# Shaping a minibinder against small nuclear ribonucleoprotein E

The surface that the binder covers on small nuclear ribonucleoprotein E is a largely hydrophobic patch formed by a helix, neighbouring strands and loops, with exposed backbone groups and charged side chains around it. The 87-residue binder meets it mainly through its third and fourth helices.

Target sequence: MSSSAKTNKKTMIPPINLIFKYLQQQSPVTIWLYEQTHSRIQGKIRGFDEFMNVVIDDAMEVNTNDGSKEELGRILLKGDNITLISSLDV

Starting binder sequence: MILEKIKAFMNELDREIGSEKFRRFKEEFLRRLDEIAKKYDIEKLSEEELATMIFFFELRAKRGDKSIRLDIEEFLKVIEELAKAKQ

Structure prediction before any mutation:
Amino acid sequence: MSSSAKTNKKTMIPPINLIFKYLQQQSPVTIWLYEQTHSRIQGKIRGFDEFMNVVIDDAMEVNTNDGSKEELGRILLKGDNITLISSLDV
Amino acid sequence: MILEKIKAFMNELDREIGSEKFRRFKEEFLRRLDEIAKKYDIEKLSEEELATMIFFFELRAKRGDKSIRLDIEEFLKVIEELAKAKQ
Repeated sequence: MSSSAKTNKKTMIPPINLIFKYLQQQSPVTIWLYEQTHSRIQGKIRGFDEFMNVVIDDAMEVNTNDGSKEELGRILLKGDNITLISSLDV
Repeated sequence: MILEKIKAFMNELDREIGSEKFRRFKEEFLRRLDEIAKKYDIEKLSEEELATMIFFFELRAKRGDKSIRLDIEEFLKVIEELAKAKQ
């Protein structure tokens, strides 16, 4: 946890705990990619390391313009290419 | 409030970075954020989405291998896209 993301009583859910929850619950997630607004990754978080390299299982690349989907299987996403992680079960 | 949480994050980051260059980027960010809030209901963004977005922004900012201005531009663009998608 960085100093700029210091938890206090008024701030948000600790993000690492949230990501770990998605892993534990095998929650389907959508991952928005850095500098790539035309596609998302959907899948399940299988694991991650201290640098936030994230393994996604059952990964699918979804084109946001036409909705087309491509199955990618198991992929590794580098943390610097991730913009946000959202639960599909909103 | 989501809007207030975004502003609080940017102010906290400004204090930690402490550069005049970043302060100018923050001021432009806040101005454009207010414009987005006039067009869309920003409060529809989930706290979970914002939390992870801030987390990965900080991860990139701390590494310093890309322009902080470009990171701020992307952050703002994503906020607008999320807000638009939730209308």

All structures and binding effects described here are computed, not measured. Each step applies one or two swaps to the parent, the best design so far, and these are carried forward only where stated.

## 1. Lys5Met and Arg60Tyr

In the binder's first helix, Lys5 rests against target Met12. In the third, Arg60 contacts target Tyr34 and Asp80 and hydrogen-bonds to the Ile82 backbone. If the binder takes on both swaps, its engagement is predicted to be impaired. Met5 keeps its contact, but Tyr60 retains only Asp80, and neighbouring binder residues lose packing on target Gly79 and Asp80. A rigid ring may fit poorly here, although neither swap is isolated.

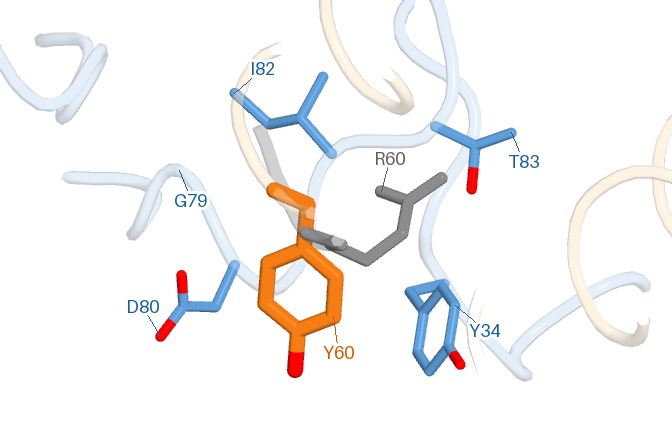
Arg60Tyr, with the old side chain gray, the new one orange, and target residues including Tyr34, Asp80 and Ile82 blue. The close-ups each come from a single predicted structure, whose polar contacts are dashed; only those that persist from model to model count as bonds in the text.

## 2. Phe56Trp

Phe56, in the binder's third helix, nestles among target Ile19, Met52, Gly79, Ile82, Thr83 and Ile85. Predicted affinity for the Phe56Trp variant goes down. Tryptophan hydrogen-bonds to the Gly79 backbone but loses Thr83, while binder Leu59 and Arg63 also lose packing. The larger ring probably crowds the site.

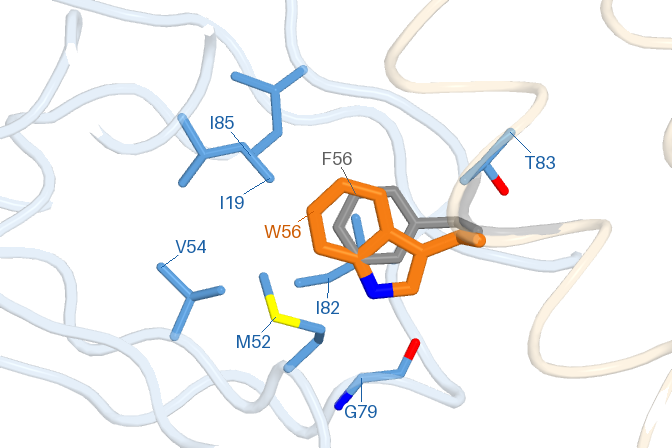
Phe56Trp among target Ile19, Met52, Gly79, Ile82 and Ile85.

## 3. Glu48Asp and Lys62Met

On the third helix, Glu48 touches target Leu18, forms a salt bridge with Lys21 and hydrogen-bonds to Tyr22; binder Lys62 has no lasting contact. In modelled binding, the pair is neither a gain nor a loss. Asp48 keeps only Leu18 and Met62 stays unengaged, suggesting that those polar links contribute little.

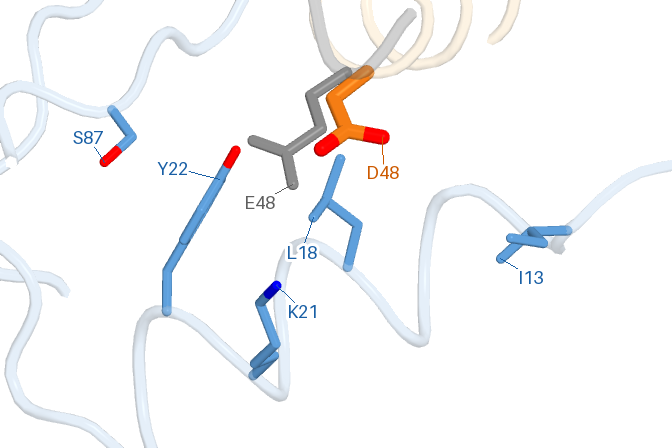
Glu48Asp beside target Leu18, Lys21 and Tyr22.

## 4. Glu49Phe and Arg60Asn

Glu49, also on the third helix, touches and hydrogen-bonds to target Ser86, while binder Arg60 reaches target Tyr34, Asp80 and Ile82. In silico, the variant's affinity declines sharply. No reliable bound arrangement emerges, so contacts cannot explain the loss or assign it to either swap.

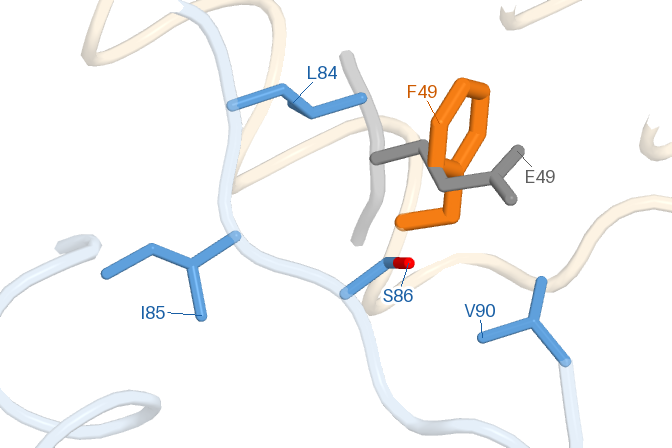
Glu49Phe near target Leu84, Ile85 and Ser86.

## 5. Glu47Asp and Lys66Arg

The third helix's Glu47 has no regular partner, and the binder's loop residue Lys66 leans on target Tyr34. With both swaps, predicted association is on par with the parent. Asp47 grazes target Thr11 and Met12, and Arg66 adds a hydrogen bond to target Tyr34 and a salt bridge to Glu35. Losses elsewhere, including binder Glu48's bridge to target Lys21, may offset these gains.

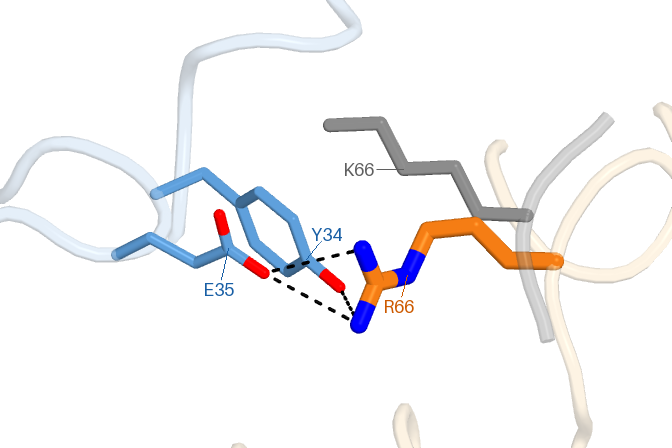
Lys66Arg beside target Tyr34 and Glu35.

## 6. Glu16Gln and Glu47Asp

Neither Glu16, in the first helix, nor Glu47 holds the target steadily. If the binder adopts both swaps, its engagement is expected to be preserved. Gln16 only brushes target Ala5 and Asp47 finds no stable partner, consistent with peripheral positions.

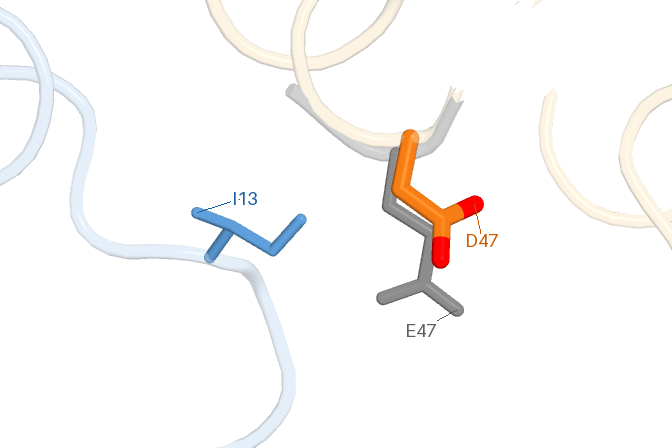
Glu47Asp near target Ile13.

## 7. Glu12Asp and Met53Lys

The first helix's Glu12 lacks a persistent contact, whereas the third helix's Met53 lies against target Leu84. Predicted affinity for this variant falls steeply. Asp12 remains unengaged, Lys53 trades Leu84 for a hydrogen bond to target Thr83, and binder Phe56 loses target Ile19 and Thr83. The cost of placing a charge in hydrophobic packing is a plausible cause, though Met53Lys is not tested alone.

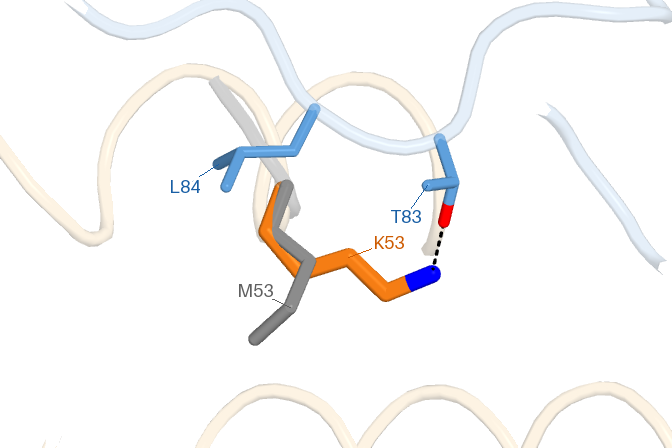
Met53Lys beside target Thr83 and Leu84.

## 8. Glu74Gln

From the fourth helix, Glu74 contacts target Tyr34 and hydrogen-bonds to the Glu35 backbone. In terms of computed binding, Glu74Gln is level with the parent. Glutamine keeps Tyr34 but drops the hydrogen bond, and binder Leu82 leaves target Leu84. Both links appear dispensable here.

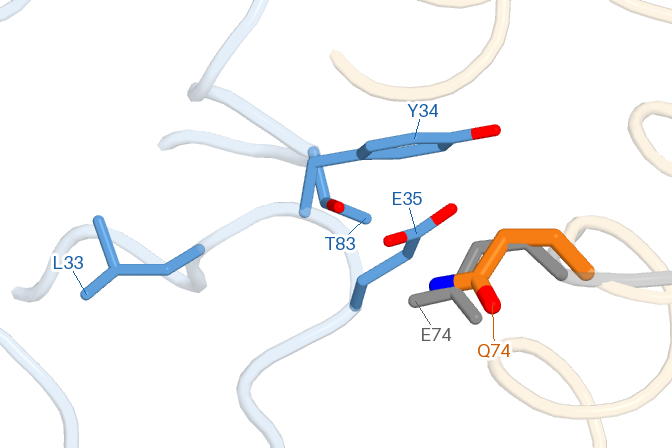
Glu74Gln near target Tyr34, Glu35 and Thr83.

## 9. Glu12Asp and Glu16Leu

Neither of these first-helix glutamates makes sustained contact with the target. In silico, the variant's affinity matches the parent's. The replacements make none either, which probably explains why even exchanging a charge for a hydrophobic group matters little.

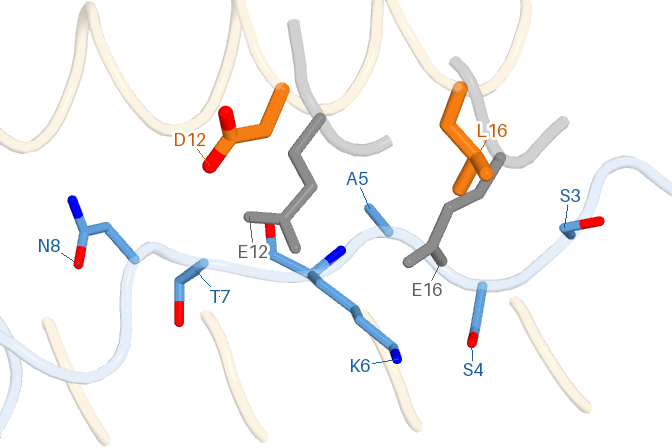
Glu12Asp and Glu16Leu with target residues Ser3 to Asn8.

## 10. Lys66Arg and Ala85Glu

Binder Lys66 touches target Tyr34, while Ala85, late in the fourth helix, has no steady partner. For the binder carrying both swaps, predicted association is favored over the parent. Arg66 keeps the Tyr34 contact, and Glu85 forms a salt bridge with target Arg40. This new charge pair is a likely contributor, though its effect is not isolated. Both swaps are carried forward.

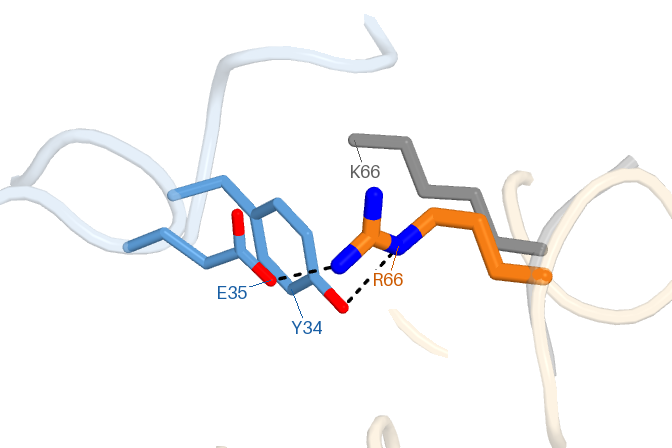
Lys66Arg with target Tyr34 and Glu35.

## 11. Arg60Gln

In the new parent, Arg60 still contacts target Tyr34, Asp80 and the Ile82 backbone. If the binder takes on Arg60Gln, its modelled engagement is preserved. Glutamine keeps Asp80, gives up Tyr34 and hydrogen-bonds instead to the backbone of target Gly79, which binder Leu59 no longer touches. One backbone bond seems to substitute for another, and the parent stands.

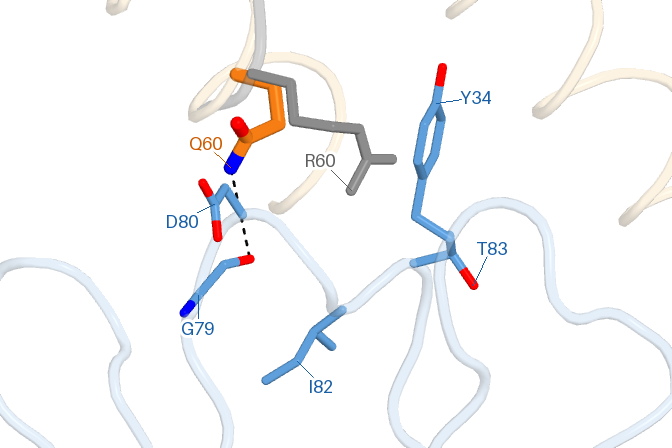
Arg60Gln among target Tyr34, Gly79, Asp80 and Ile82.

## 12. Lys77Thr and Glu81Asp

On the fourth helix, Lys77 meets target Thr37 and Glu81 meets target Trp32. For predicted binding, shortening both is neither a gain nor a loss. Asp81 still reaches Trp32, while Thr77 loses Thr37, a contact that appears to matter little.

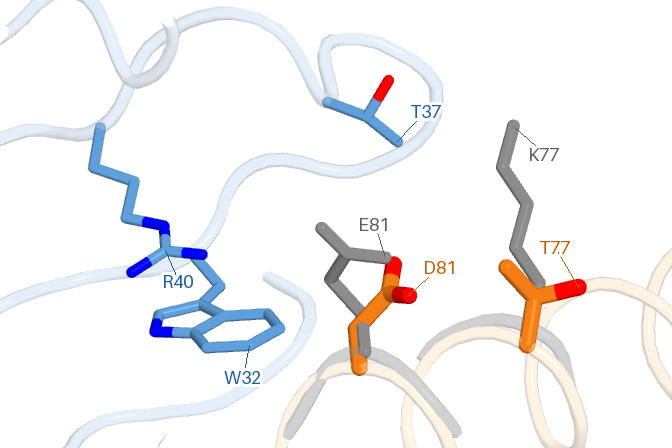
Glu81Asp and Lys77Thr near target Trp32, Thr37 and Arg40.

## 13. Asp65Val and Lys77Arg

The binder's loop residue Asp65 has no settled contact, and its Lys77 touches target Thr37. In silico, the variant's affinity improves over the parent. Val65 packs against target Asp80, Arg77 retains Thr37, and gains elsewhere include a hydrogen bond from the binder's Leu70 backbone to target Tyr34. Removing a negative charge near Asp80 may relieve repulsion, but the two effects cannot be separated. Both swaps join the parent.

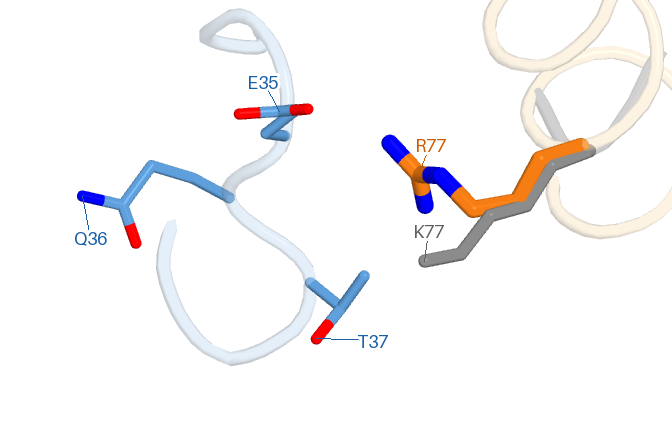
Lys77Arg beside target Glu35, Gln36 and Thr37.

## 14. Leu59Thr

Leu59, in the third helix, sits against target Gly79. Predicted affinity for the Leu59Thr variant goes down. Threonine makes no lasting contact, and binder Arg63 loses target Phe51. The shorter, more polar side chain probably leaves this patch uncovered.

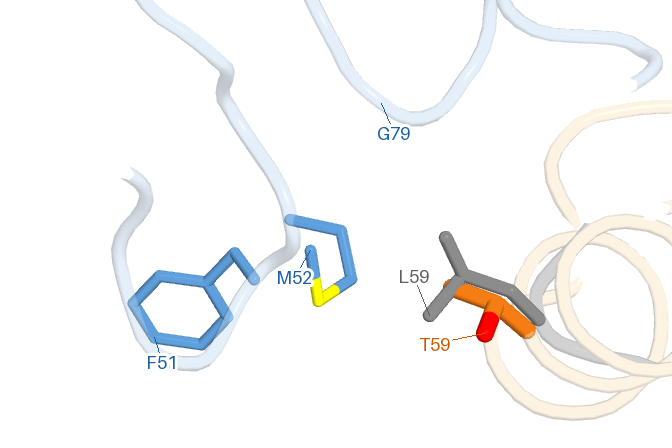
Leu59Thr near target Phe51, Met52 and Gly79.

## 15. Phe56Val and Arg77Leu

Binder Phe56 occupies the hydrophobic site around target Ile19, Met52, Ile82 and Ile85, and binder Arg77 touches target Thr37. In terms of computed binding, the pair is a large setback. Leu77 keeps Thr37, but Val56 loses target Ile19, Gly79 and Ile85. An underfilled site is the likeliest explanation, although a contribution from Arg77Leu cannot be excluded.

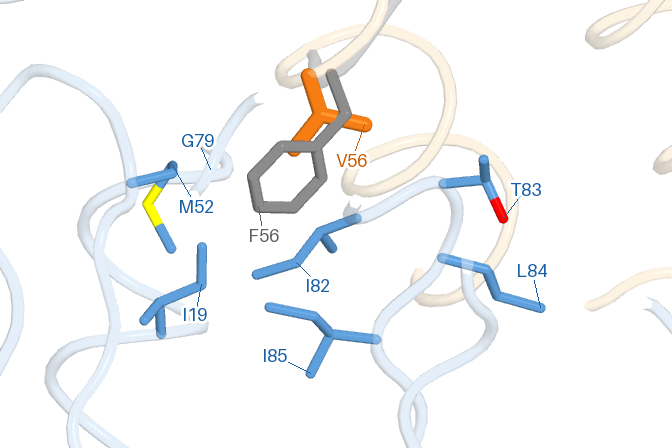
Phe56Val among target Ile19, Met52, Ile82 and Ile85.

## 16. Leu59Tyr

This swap puts an aromatic ring where binder Leu59 meets target Gly79. In silico, affinity declines relative to the parent. Tyr59 contacts target Phe51, Met52, Gly79 and Asp80 and hydrogen-bonds to the Phe51 backbone. However, binder Glu48, Ile54 and Phe56 lose target Ile13, Met12 and Thr83, respectively. The ring may win local contacts by unsettling the rest of the helix.

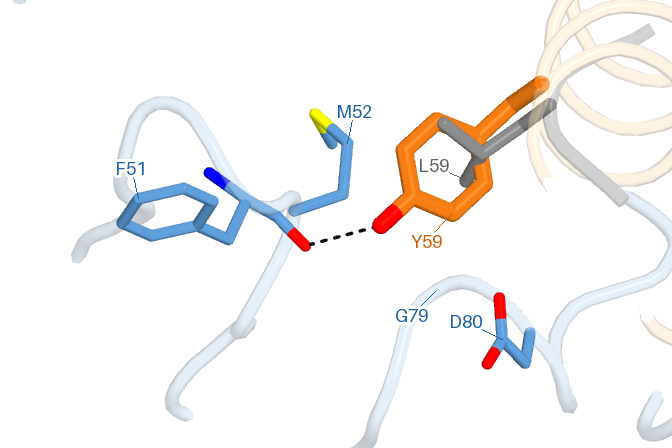
Leu59Tyr beside target Phe51, Met52, Gly79 and Asp80.

## 17. Arg60Gln

The parent now includes Val65 and Arg77, and its Arg60 still contacts target Tyr34, Asp80 and the Ile82 backbone. For the binder carrying Arg60Gln, predicted association is favored over the parent. Glutamine packs against Asp80 and hydrogen-bonds to the backbones of target Gly79, Asp80 and Ile82. Its amide, both donor and acceptor, suits exposed backbone. Since the same swap is neutral in step 11, the intervening pair of swaps may enable this fuller network. Gln60 is kept.

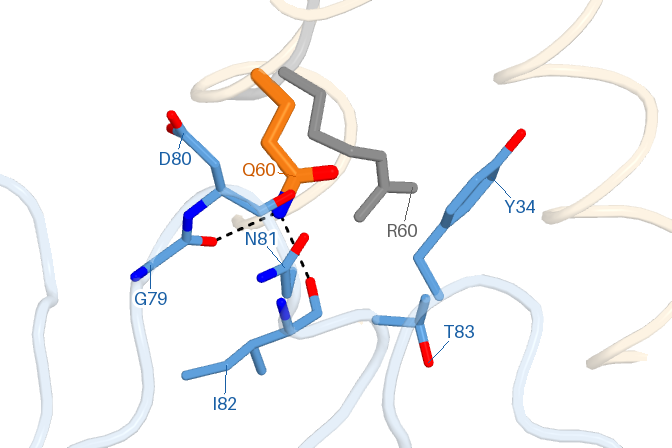
Arg60Gln with target Tyr34, Gly79, Asp80 and Ile82.

## The resulting design and the target's preferences

The best design overall carries Arg60Gln, Asp65Val, Lys66Arg, Lys77Arg and Ala85Glu, and is predicted to bind far better than the starting binder.

Final binder sequence: MILEKIKAFMNELDREIGSEKFRRFKEEFLRRLDEIAKKYDIEKLSEEELATMIFFFELQAKRGVRSIRLDIEEFLRVIEELAKEKQ

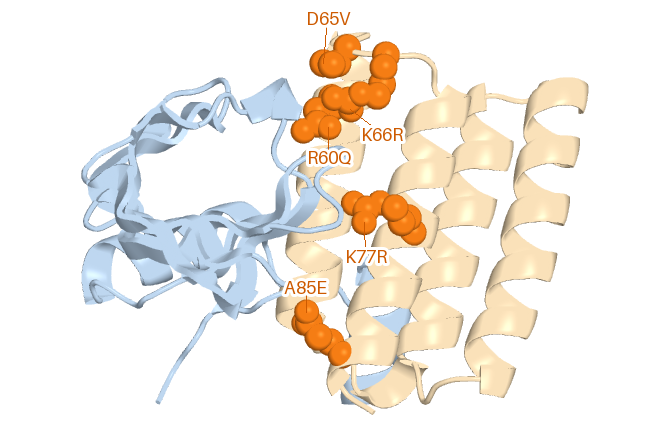
The final complex, with the target pale blue, the binder pale orange and side chains that differ from the start as orange spheres.

The predictions favor a hydrophobic centre of well-matched size on the binder's third helix. Phenylalanine suits position 56, among target Ile19, Met52, Ile82 and Ile85; leucine suits 59, against target Met52; and methionine suits 53, against target Leu84. Binder Phe55, Val78 and Leu82 extend the packing and Thr52 hydrogen-bonds to the target backbone, though none of these is varied.

Around that centre, they favor polar complementarity. Glutamine at binder position 60 engages the target backbone when accompanied by valine at 65, beside target Asp80, and arginine at 77. Glutamate at 85, facing target Arg40, is favored together with arginine at 66, against target Tyr34. Binder positions 12, 16, 47, 48, 62, 74 and 81 appear tolerant of the replacements tried.

The predictions disfavor larger or smaller side chains at 56 and 59, even when they add hydrogen bonds. On the weaker evidence of paired swaps, they also argue against lysine at 53, tyrosine at 60, and phenylalanine at 49 combined with asparagine at 60.